Designing a minibinder against ArnA

The target is methionyl-tRNA formyltransferase (ArnA, pmrI), possibly a single domain of it: MLGKGSLAIKISNWFFNSNEYDLIYTVPVIPEPTWTDSFKNWSSSKNIPTIDSGDYNDISGINSNDWKVDLCFSVFYDKIIKEWFIKKCEQILNLHNAPLPRYRGVRPINWALKNNEKKHGVTIHEITPGIDDGPIISQLEYPIYPYFDEVKDVYGRALEYGWTLFLQTIPILEKITPEKQNESTATYYSKKEDHLLGERADFTKKSSLKHSD

The starting binder is: SIKLDVEVDELDSANAEANIQRAAKLMSQVLVKPGNADLIKYFKKFRRLEKKKKKDKDAMKEIWQQFKDVYKKLQ

All structures here, and all verdicts on whether a mutation helps or harms binding, are computed rather than measured.

1. What happens when the binder takes A24L and K33E in helix 2, with R47Q in helix 3? The modelled interface improves, and this variant becomes the reference. L24 offers a larger nonpolar side chain to target N47, while E33 keeps a backbone hydrogen bond to target S60. Q47 still bonds to the backbone of target L23 but leaves target F16, and binder V32 gains contact with target I51. No single mutation can be given the credit.

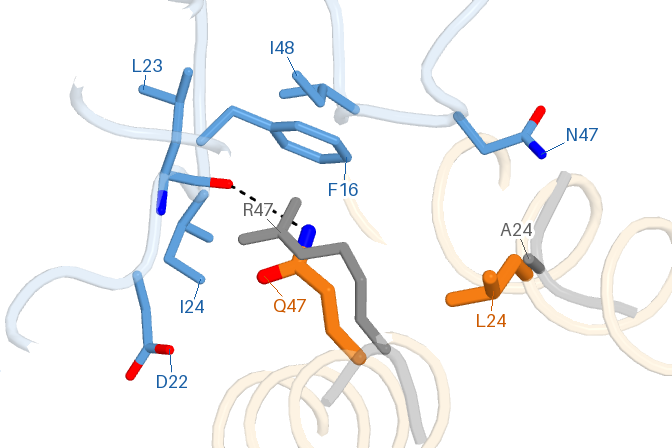
R47Q and A24L near target F16, L23 and N47, with old side chains gray, new ones orange and target residues blue. Here and below, any dashes link polar atoms that lie close in one sampled model; the discussion ignores those that don't recur across predictions.

2. How does helix 3 respond to I40V, R48Y and K51I? The modelled interface deteriorates sharply, with no reliable placement of the binder. In the reference, I40 rests against target G61 and W67, R48 forms a salt bridge with target D22, and R48 and K51 bond to the target backbone at N19 and F16. Losing those charged hydrogen-bond donors is a plausible cause, though valine's shorter reach may also matter.

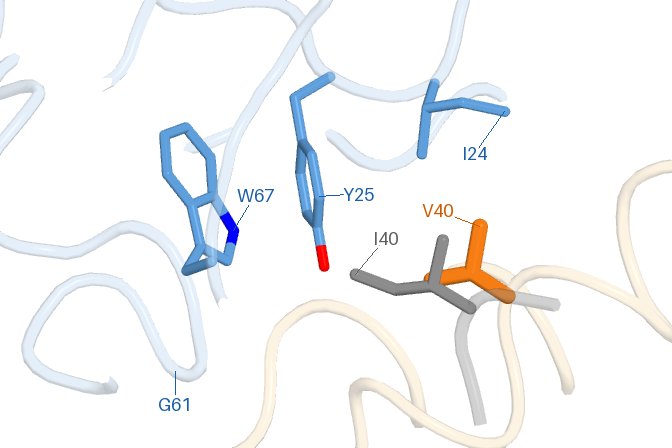
I40V beside target I24, Y25, G61 and W67.

3. What about D38V and I40E, in the same helix? By the model, binding becomes far less likely, and no dependable complex emerges. Binder D38 has no lasting target contact, so suspicion falls on I40E, which puts a charge where a hydrocarbon meets target W67.

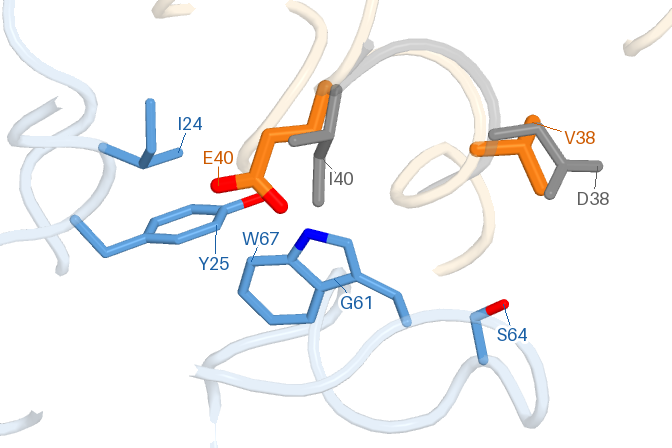
I40E and D38V, laid onto the reference pose, near target G61, S64 and W67.

4. Suppose L31I in helix 2 joins F43I and R48L in helix 3: what follows? The modelled interface deteriorates greatly, leaving the binder's position uncertain. In the reference, L31 and F43 share target P49 and also touch target Y25 and I24, respectively. Isoleucine is nonpolar too, but its shape may fit this patch poorly, and leucine cannot replace R48's salt bridge.

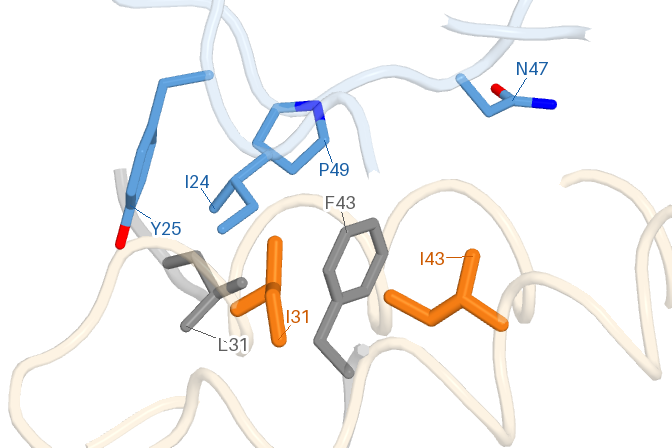
L31I and F43I around target I24, Y25 and P49.

5. How do three ring-bearing replacements fare, L31Y, G35Y and F43H? This variant is much less likely to bind, by the model, which cannot settle on a pose. Tyrosine may crowd the space L31 occupies beside target Y25, or constrain the binder loop near target S60. Histidine also offers target I24 and P49 a more polar ring than phenylalanine does.

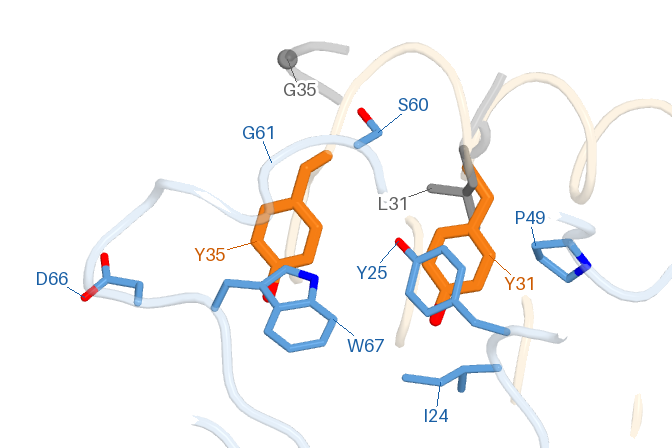
L31Y and G35Y near target Y25, P49 and S60.

6. What comes of exchanging two positive residues in helix 3, through R48K and K51R? The modelled interface deteriorates markedly. R51 keeps both the packing and the backbone bond with target F16. K48 retains the salt bridge to target D22, but loses the packing there and the bond to the backbone of target N19. This suggests that arginine's broad, branched tip supplies more than charge at position 48, although neither mutation is tested alone.

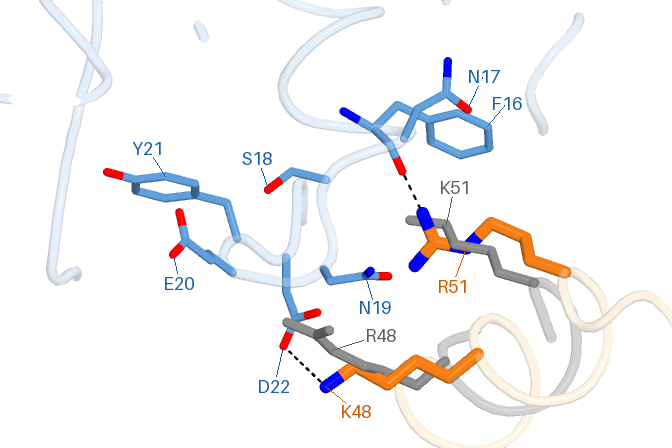
K51R and R48K alongside target F16, N19 and D22.

7. Where do K25T and V32Q in helix 2 lead, combined with I40F? They make binding far less likely, by the model, and no trustworthy pose remains. Reference K25 only grazes target N47, whereas V32 sits against target P49 and I51. A polar amide may suit that nonpolar spot badly, and a ring at binder position 40 may fit awkwardly beside target W67.

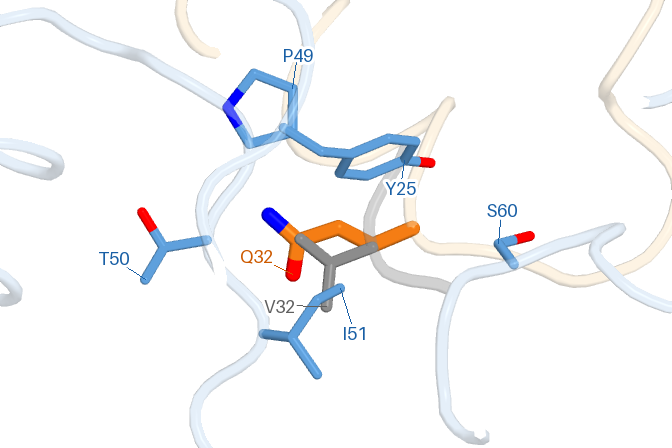
V32Q next to target P49, I51 and S60.

8. What if helix 3 carries F43L together with R48K? The modelled interface deteriorates severely, and the binder has no convincing placement. Leucine probably covers target I24 and P49 less fully than the phenylalanine ring does, while lysine may again miss the backbone of target N19.

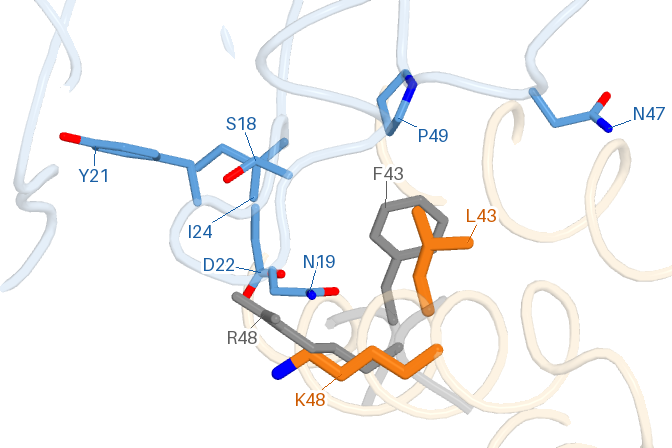
F43L and R48K near target N19, D22, I24 and P49.

9. What is the effect of P34R, in the loop after helix 2, and A59E in helix 4? The modelled interface improves, and both mutations enter the reference. R34 only brushes target S60, as proline does, and position 59 has no lasting target contact before or after. Elsewhere, binder V32 trades its contact with target I51 for a backbone bond to target S60, and Q47 settles against target F16. Removing proline may let the loop adjust, but the mutated residues' own contacts do not explain the gain.

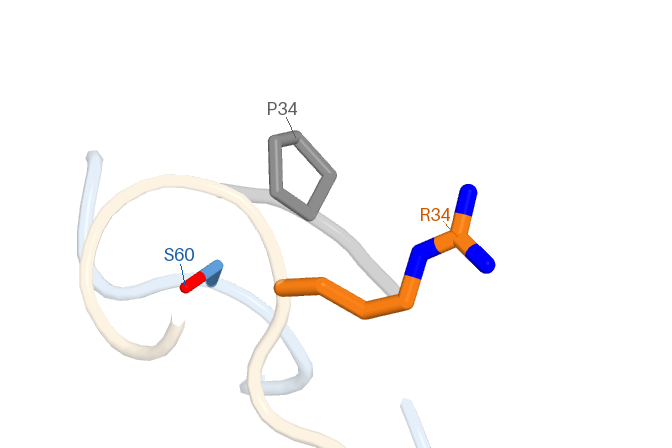
P34R beside target S60, with the old binder laid onto the new pose.

10. How does S28I in helix 2 combine with I40V? Binding is far less likely, by the model, and no clear arrangement emerges. Reference S28 lies against target P49, where a bulkier, branched side chain may not fit. I40 now only skims target I24 and Y25, but valine has appeared in a losing variant before and may share the blame.

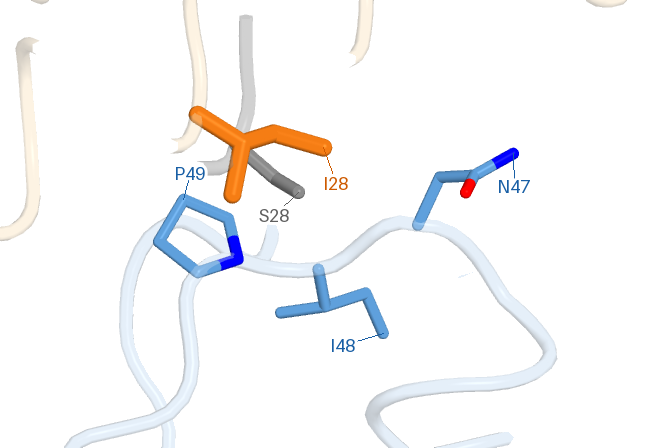
S28I next to target N47, I48 and P49.

11. What do Q21E in helix 2 and K52Q in the loop after helix 3 bring? The variant is more likely to bind, by the model, and replaces the reference. E21 gives up glutamine's hydrogen bonds to target N47, and position 52 engages the target in neither form. Meanwhile, binder S28 and Q47 gain bonds to the target backbone at N47 and L23, and binder A37 meets target D66. The benefit may therefore be indirect, through a shift in how the helices sit.

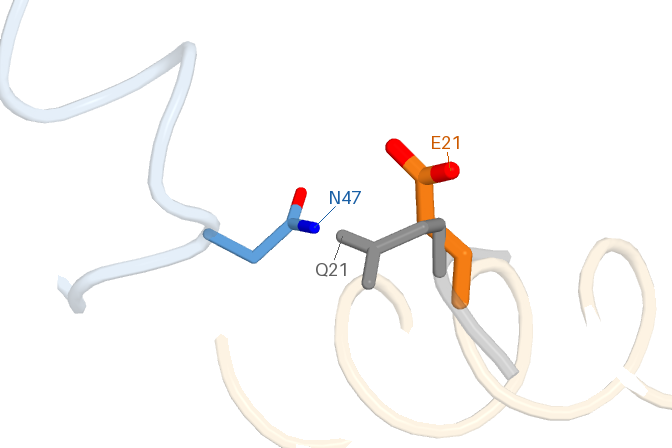
Q21E beside target N47.

12. What happens with larger side chains in helix 3, I40F and F43W? The modelled interface deteriorates substantially. W43 still contacts target I24 and P49, while F40 keeps target I24 but exchanges W67 for Y25. On helix 2, binder L31 loses its packing against target Y25, and S28 loses its bonds to the backbone of target N47 and I48. The added bulk seems to disturb the neighbouring helix's fit.

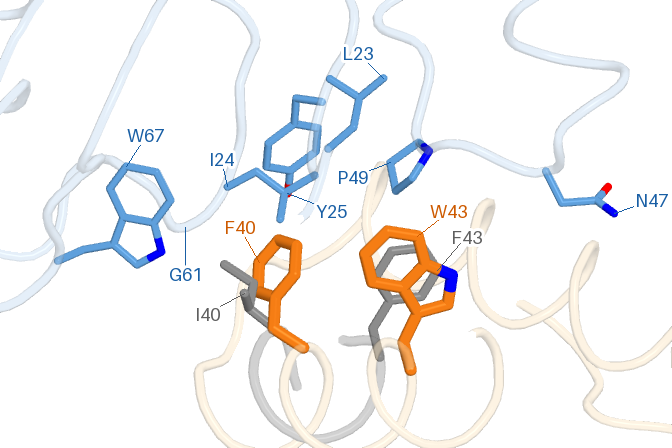
F43W and I40F among target I24, Y25, P49 and W67.

13. And S28L with K51N? By the model, this variant is much less likely to bind, and its pose is unresolved. Leucine lacks the hydroxyl with which S28 can bond to the backbone of target N47 and I48. Asparagine may be too short to reproduce K51's packing and backbone bond at target F16.

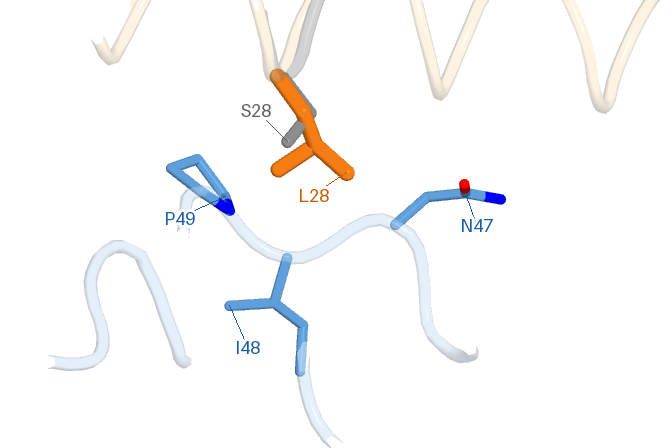
S28L, laid onto the reference pose, near target N47, I48 and P49.

14. How do two isoleucines in helix 3 fare, A37I and Q47I? The modelled interface deteriorates steeply. A37 nestles against target D66 and W67, whereas I37 merely grazes D66. I47 loses both of glutamine's contacts, with target F16 and the backbone of target L23. Its side chain cannot form hydrogen bonds, which may explain part of the loss.

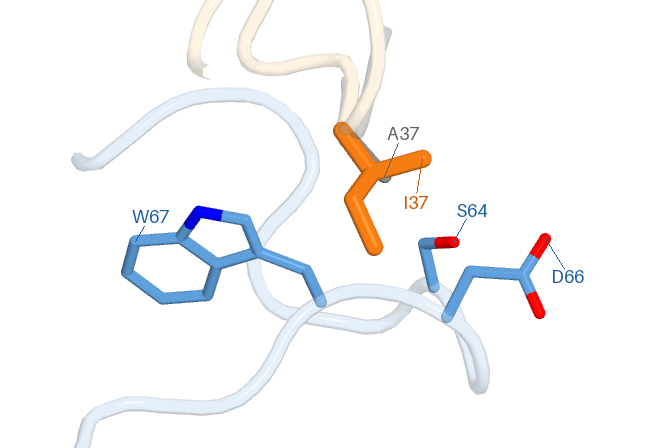
A37I near target S64, D66 and W67.

15. What results from L24V in helix 2, with A37K and E50Q in helix 3? Binding becomes less likely, by the model, so the reference stands. V24 still touches target N47, and binder position 50 has no regular partner either way. K37 loses alanine's close fit against target D66 and W67, again suggesting room for only a small residue. Binder L31 and G35 also lose backbone bonds to target S60, although E33 gains one.

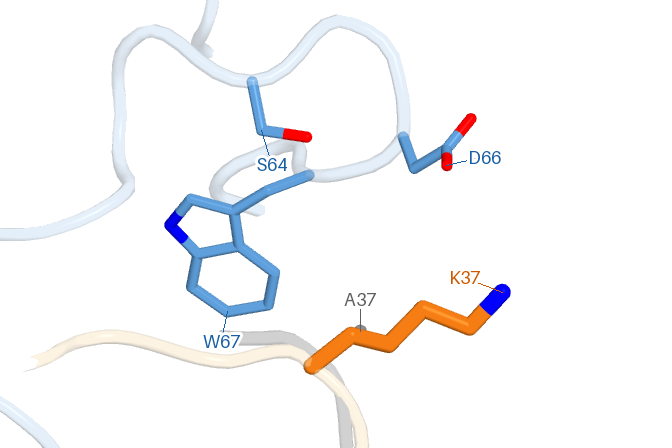
A37K beside target S64, D66 and W67.

The best design is variant 11, carrying Q21E, A24L, K33E, P34R, R47Q, K52Q and A59E. It is far more likely to bind than the start, by the model, and its interface is predicted with confidence.

Its sequence is: SIKLDVEVDELDSANAEANIERALKLMSQVLVERGNADLIKYFKKFQRLEKQKKKDKDEMKEIWQQFKDVYKKLQ

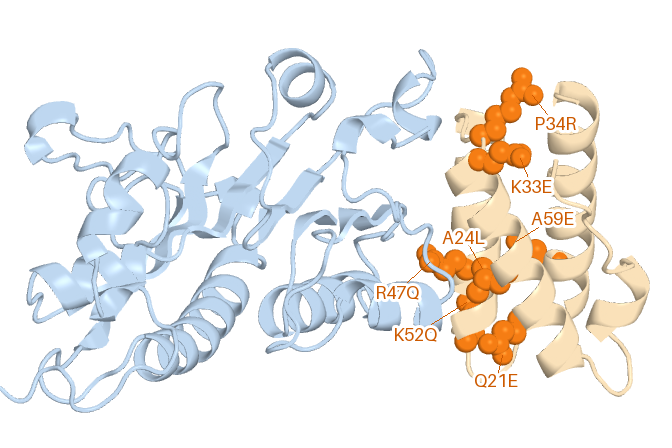
The final complex, with the target pale blue, the binder pale orange and side chains that differ from the start as orange spheres.

What, then, does this target want? The predictions favor a closely fitted nonpolar centre, with binder L31, V32, I40 and F43 covering target I24, Y25, P49 and W67. Around it they favor small residues: S28 at the backbone of target N47 and I48, G35 by target S60, and A37 against target D66 and W67. Long polar side chains complete helix 3, where Q47, R48 and K51 bond to the target backbone, R48 pairs with target D22, and K44 lies along target D22 and I24.

The predictions disfavor variants that resize the centre or make it polar, enlarge the small residues, or replace R48, even with lysine. The predicted gains come mostly from mutations at or beyond the rim. Since every variant combines mutations, each single-position preference remains an inference.